Mutating an antibody Fv against a Clostridium DUF6465 family protein

A tyrosine on a β-strand of the target, a DUF6465 family protein from Clostridium, lay where the heavy and light chains of an antibody Fv met. All structures and binding changes described here were computed, not measured.

Target sequence: MKSKICIQHDGKEVTSNQLLNMFREFWKQTGKKVKDVKNVNLYFVPSQNKCYWIASTFKGEEKGEFEV

Starting Fv: VH: QVQLVESGGGLVKPGGSLRLSCAASGFTFSDYSMTWIRQAPGQGLEWVSYINDDGGRTYYADSVKGRFTISRDNAKNSLFLQMNSLRVEDTAVYYCARTDDDGAMDVWGQGTTVTVSS VL: DIQMTQSPSSLSASVGDRVTITCRASQSIQIFLNWYQQKPGKAPKLLIYAATLLQSGVPSRFSGSGSGTDFTLTISSLQPEDFATYYCQQNYDTSLRTFGQGTRLEIK

Co-folded model of the target and the binder:
């Protein structure tokens, strides 16, 4: 099943695809390559305008956050 | 249906060795990281050791480093903890747990009791 | 090392009460905190992951809140089966996943 999720909160909206693109840009800005990521979990918290994440790479797990 | 079963606990003298096993069923074992946790009598939970899905990365609590070795055999759906140079303070119930990709231990075994006493 | 401190160490409550248990980390763990329930003689059971997300099959009277260093587990209306010990556990440091010391919830 292919899906799209749109989150609306306080007159703002973001899609799951937009959050993934924000992660990819954040990841690249740290000097890392998106191809090294085996799996990523995103945890969007609309009240904080933040997205937390867990990324699994061949070198291990990394965790972080970015502003939405 | 998803199940973890520990075995291999028992009574052992200080300085001795014991090998714990954890048999997994009802899920694809090789997709999950695994964790050992222990609980001394009347005490809280203490994280002991972690192994990732293919066994390439392991971590240990400082209290057991150099004495305990975590391993897995994905072909046999089995997790192991080799415990050497056992001390009285290693006395505990030992649990194995499945660790999901959210980093949570979502399935636990029933525990096996290790008693280290002279 | 990240230290996890729970408060209170124990409490007594009656069926129907609203109960809160807190967990404080010695440094920010963002949202990477789990809550577990353990009944005597039984293995722990996952209740909440990522600070606020309810595990499948866990009753909706359980909720989690917080981020950074301060976290709360709330039981909105205590049931007889909720008398247990509760543990928080940080999952921020992948190489060391420390538990809080536990909070024992007893029937009044």

Numbering runs sequentially along each chain. Binder residues are marked heavy or light, and unmarked residues, such as that tyrosine, Y43, are the target's. Each step modified the incumbent, the best design so far.

1. The mutations were R to M at heavy position 57, Q to E at light 30 and Y to L at light 92. The arginine had hydrogen-bonded to the F58 backbone, the glutamine lay against Y52 and G64, and the tyrosine grazed K63. The predicted complex was less stable. Methionine lost the hydrogen bond and glutamate sat near the like-charged E65, both plausible costs.

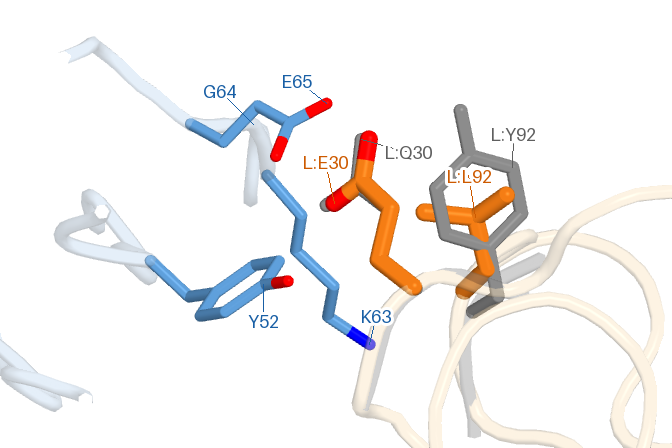
Light Q30E and Y92L beside Y52, K63, G64 and E65, with old side chains gray, new ones orange and target residues blue. Each close-up shows one of several predicted models, with close polar atoms joined by dashes; the description keeps to bonds found in a majority of the models.

2. Heavy 101, whose backbone bonded to N41, went from D to N, and light 32, touching Y43, I54 and K63, from F to W. The binding outlook was likely negative. Tryptophan added Y52 and W53, but the N41 bond, heavy R57's bond to F58 and light R97's salt bridge to E61 vanished. The larger ring may have displaced the binder.

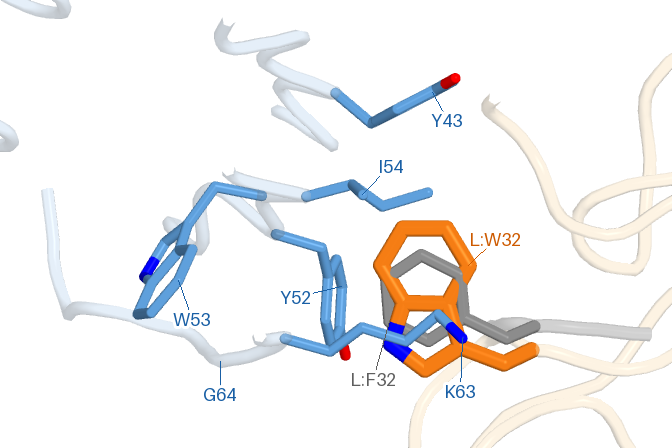
Light F32W among Y43, Y52, W53, I54 and K63.

3. D to P at heavy 101 accompanied I to S at light 31 and L to Q at light 53. Both light residues had rested on Y43. With these installed, the binder was predicted to be far inferior. No reliable pose emerged, though proline's missing backbone NH and the loss of nonpolar cover for Y43 were possible causes.

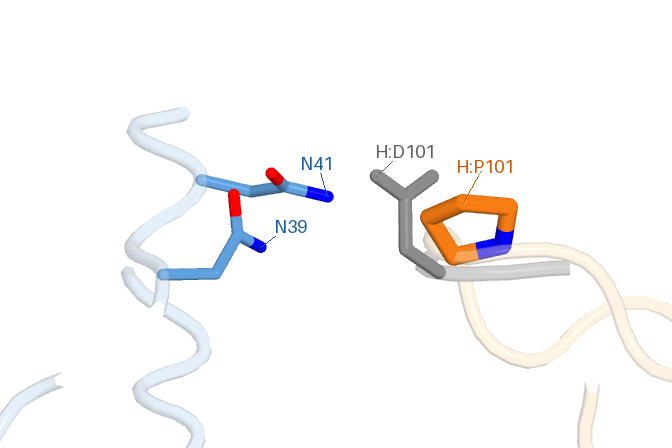
Heavy D101P near N39 and N41, laid onto the earlier pose.

4. Heavy 102, hydrogen-bonded to N41 and Y43, changed from D to F, and light 31, against Y43 and Y52, from I to L. Relative to the incumbent, the pair seemed to disfavor complex formation in the model. Phenylalanine met Y43 without those bonds, while light L31, F32 and A50 all left it, suggesting that the ring fitted poorly.

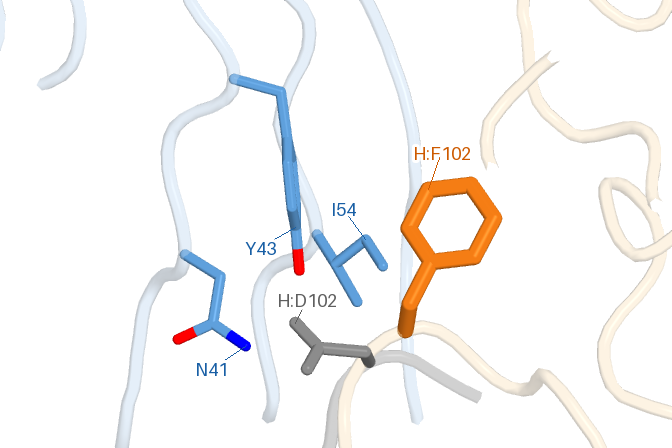
Heavy D102F beside N41, Y43 and I54.

5. S to K at heavy 33 and G to N at heavy 103 replaced residues with no steady target contact. Predicted affinity rose, and both were carried forward. Lysine formed a salt bridge with E61 and asparagine hydrogen-bonded to it, while light Y92 settled against K63. Supplying partners for the carboxylate probably helped, although the two contributions could not be separated.

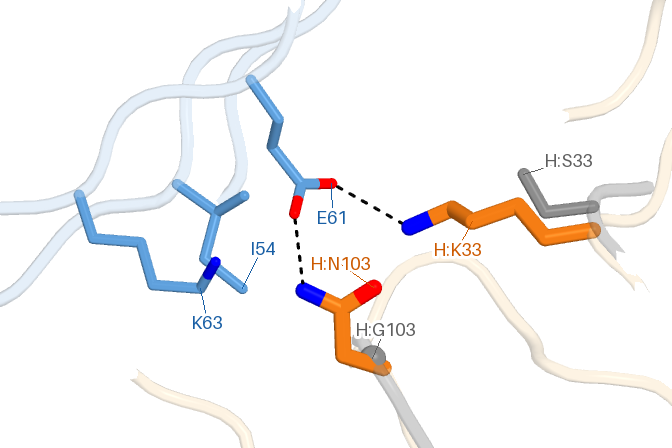
Heavy S33K and G103N near I54, E61 and K63.

6. Heavy 57, bonded to the F58 and K59 backbone, went from R to N, and light 32, against I54 and K63, from F to T. Affinity was expected to decrease sharply. The binder took a different pose, with asparagine bonding to Q8 and threonine grazing Q18 and M22. The shorter side chains apparently could not hold the original site.

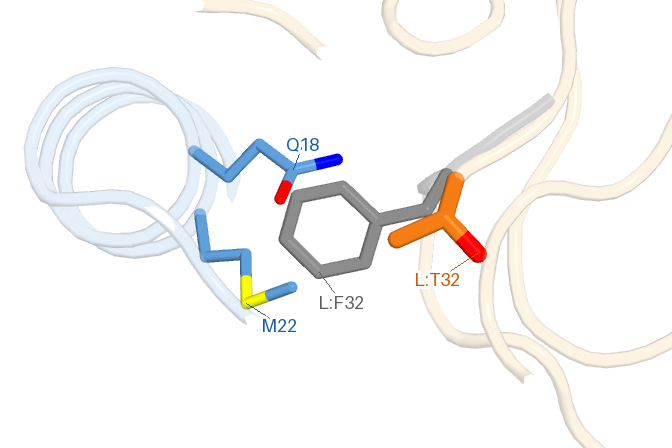
Light F32T near Q18 and M22, with the old binder laid onto the new pose.

7. Three heavy positions changed: K to H at 33 and N to V at 103, both partners of E61, and D to W at 101, the partner of N41. The modelled complex was less stable. Histidine offered E61 a hydrogen bond in place of the salt bridge, and tryptophan lay on N39 and S56. Heavy D102 left its hydrogen bonds and approached E61, probably an unfavorable pairing of acids.

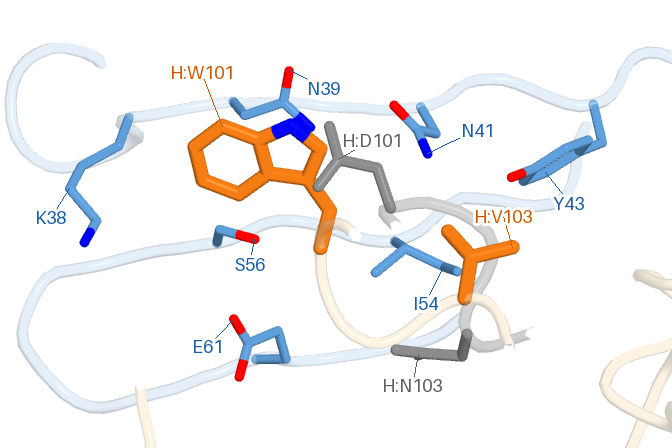
Heavy D101W and N103V near N39, N41, Y43, S56 and E61.

8. The mutations were D to N at heavy 102, N to Q at heavy 103 and Y to V at light 92, whose partners had been N41 and Y43, E61, and K63 respectively. The predicted outlook was strongly negative. Heavy N102 kept its bonds, but glutamine no longer bonded to E61, valine scarcely reached K63, and heavy R57 lost its bond to F58. New polar contacts elsewhere apparently did not compensate.

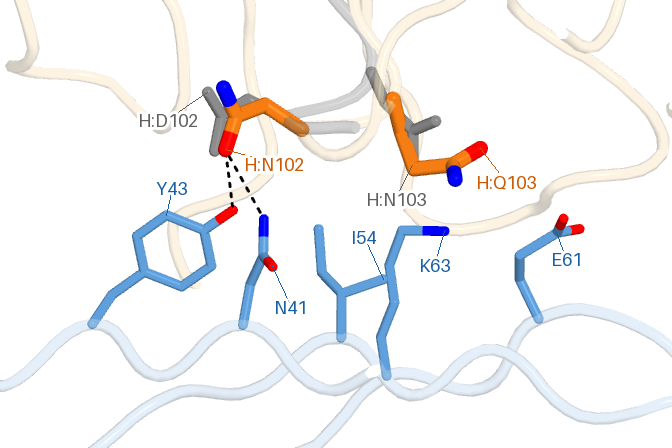
Heavy D102N and N103Q beside N41, Y43, I54, E61 and K63.

9. R to T at heavy 57, on the F58–G60 loop, came with Q to K at light 30, on Y52 and G64. The model rated the resulting binder inferior. Lysine gained a salt bridge with E65, but threonine made no steady contact. Losing the loop may have outweighed the new charge pair.

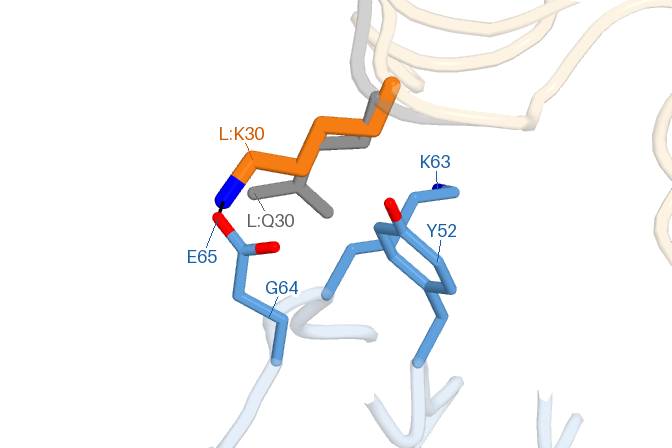
Light Q30K beside Y52, G64 and E65.

10. Heavy 54, with no steady contact, went from D to V. Light 30 went from Q to N and light 32 from F to M, altering the cover over Y52, G64, I54 and K63. The predictions strongly disfavored complex formation. The pose changed, taking asparagine to M22, E67 and V68 and methionine to V14, Q18 and M22. As in step 6, an aromatic ring at light 32 may have been needed to keep the site.

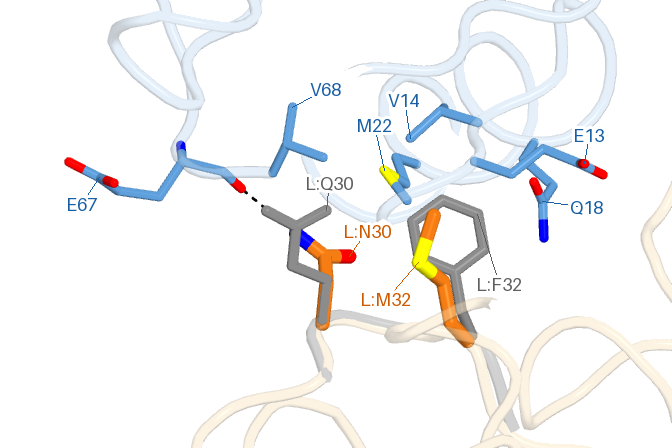
Light F32M and Q30N near V14, Q18, M22, E67 and V68, with the old binder laid onto the new pose.

11. D to N at heavy 102, bonded to N41 and Y43, was paired with Q to N at light 30, against Y52 and G64. Computed affinity fell steeply. Both hydrogen bonds survived, and only the G64 contact went. The contacts did not explain so large a drop, though a neutral amide may accept hydrogen bonds less strongly than a carboxylate.

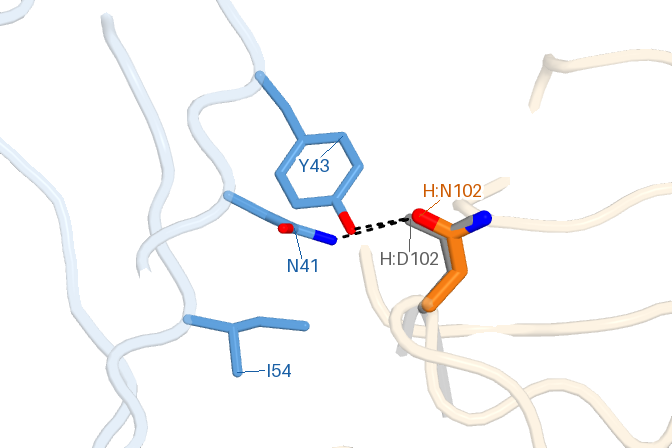
Heavy D102N beside N41 and Y43.

12. N to V at heavy 52 and D to N at heavy 100, neither in steady contact, joined N to D at light 91, whose backbone bonded to K63. Affinity was expected to increase, and all three entered the incumbent. Light D91 kept that bond and added a salt bridge to K63. This was the likeliest benefit, although indirect effects of the heavy mutations remained possible.

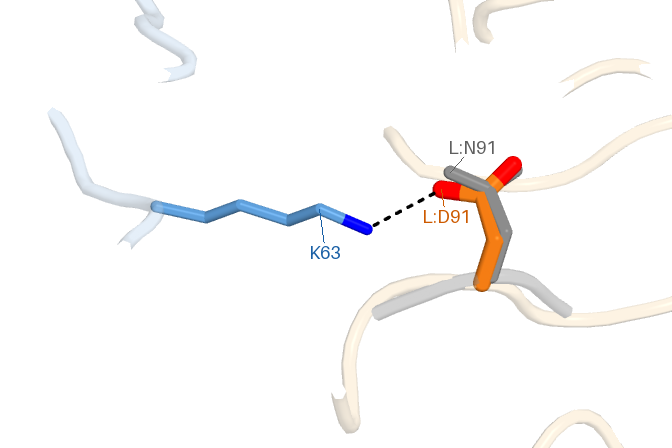
Light N91D beside K63.

13. Heavy 101, bonded to N41, changed from D to L, and light 30, now spanning Y52, G64 and E65, from Q to N. The predicted complex became less stable. Leucine preserved the backbone bond and touched N39, but asparagine reached only Y52, probably being too short. Heavy R57 also lost its bond to F58.

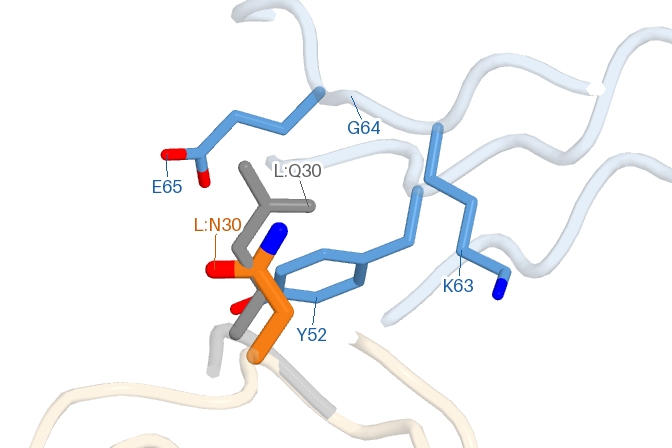
Light Q30N beside Y52, G64 and E65.

14. R to T at heavy 57, on the F58–G60 loop, was combined with L to R at light 53, on Y43. The computed outlook was strongly negative. Threonine again made no steady contact, and arginine only brushed Y43. A charged side chain was probably a poor substitute for leucine against that ring.

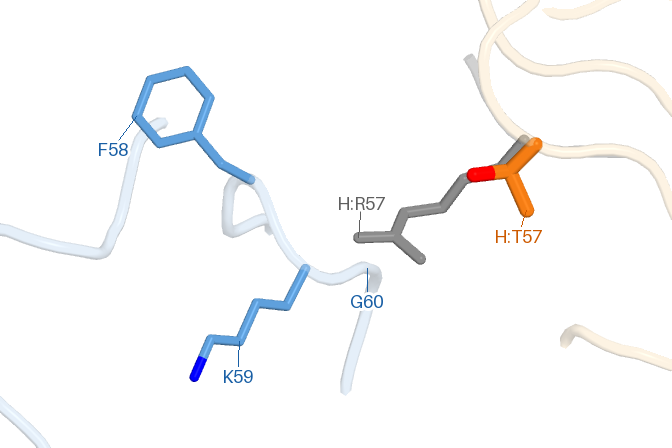
Heavy R57T beside F58, K59 and G60.

15. Light 29, with no steady contact, went from I to V. Light 97, salt-bridged to E61 but close to K63, went from R to L. The binder was predicted to be superior, and both mutations were kept. Neither new residue steadily touched the target, yet heavy N103 gained a hydrogen bond to K63 and light T94 packed against it. With heavy K33 already serving E61, the arginine's repulsion of K63 may have outweighed its salt bridge.

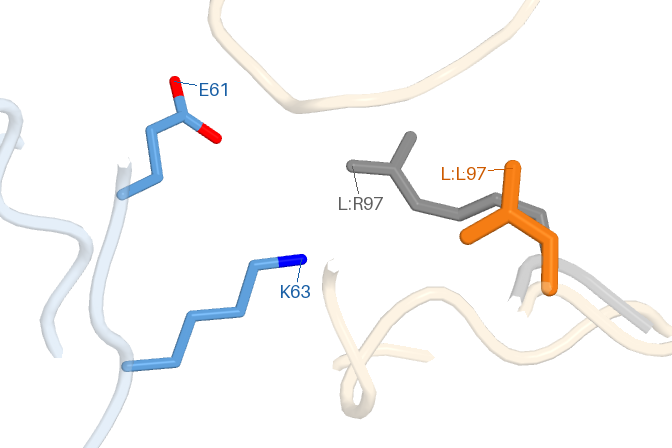
Light R97L near E61 and K63.

16. The mutations were K to R at heavy 33, R to Q at heavy 57 and Y to E at light 92, which had engaged E61, the F58–G60 loop and K63 respectively. In the model, they heavily disfavored complex formation. No dependable pose was found, so the cause could not be assigned.

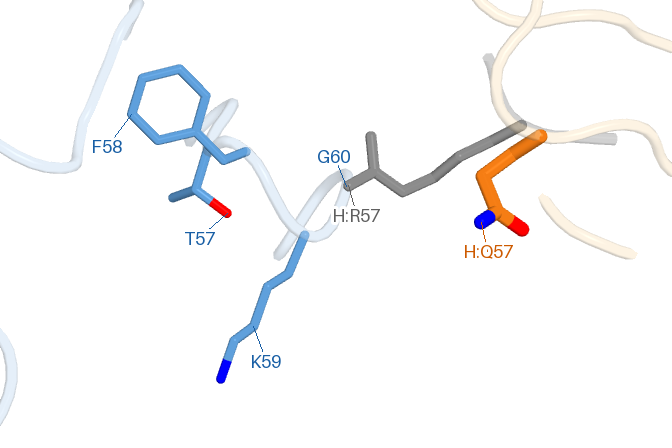
Heavy R57Q with target residues T57 to G60.

17. G to D at heavy 56 and T to S at light 52, neither in steady contact, accompanied R to T at heavy 57, on the F58–G60 loop. Modelled affinity fell. None of the new residues held the target, and light T94 left E61. Loss of the arginine's backbone bonds was again the likely cost.

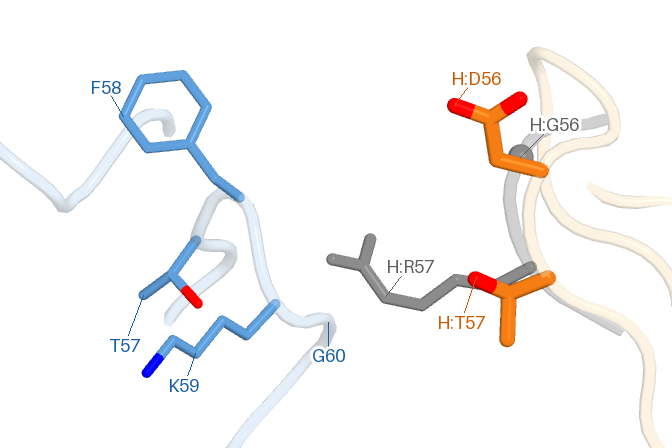
Heavy R57T and G56D with target residues T57 to G60.

The best design combined the mutations of steps 5, 12 and 15. It was predicted to bind far better than the starting Fv, with a confidently modelled interface.

Final Fv: VH: QVQLVESGGGLVKPGGSLRLSCAASGFTFSDYKMTWIRQAPGQGLEWVSYIVDDGGRTYYADSVKGRFTISRDNAKNSLFLQMNSLRVEDTAVYYCARTNDDNAMDVWGQGTTVTVSS VL: DIQMTQSPSSLSASVGDRVTITCRASQSVQIFLNWYQQKPGKAPKLLIYAATLLQSGVPSRFSGSGSGTDFTLTISSLQPEDFATYYCQQDYDTSLLTFGQGTRLEIK

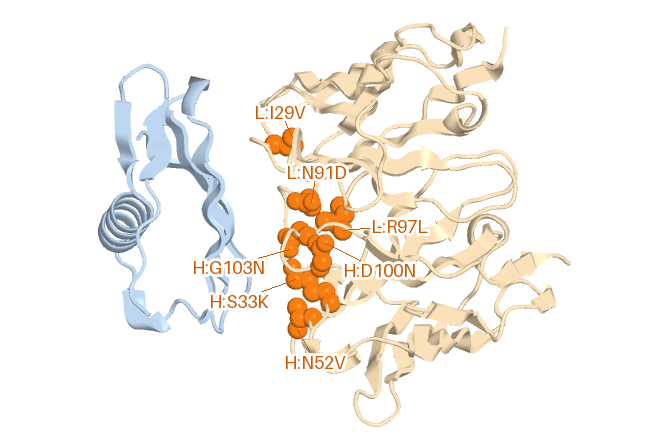
The final complex, with the target pale blue, the binder pale orange and side chains differing from the start as orange spheres.

The predictions favored complementary partners for E61 and K63: lysine at heavy 33, aspartate at light 91, and asparagine at heavy 103 bridging the two. They also favored keeping arginine at heavy 57 for the loop backbone and aspartates at heavy 101 and 102 for N41 and Y43. In the light chain, the preferred residues were I31 and L53 as nonpolar cover near the target's tyrosines, F32 on I54 and K63, Y92 on K63, and Q30 reaching across Y52, G64 and E65. Because mutations always came in groups, each preference remained an inference. The features to avoid were a shorter side chain at heavy 57 or light 30, a nonaromatic residue at light 32, loss of the heavy 102 carboxylate, and like charges beside E61, K63 or E65.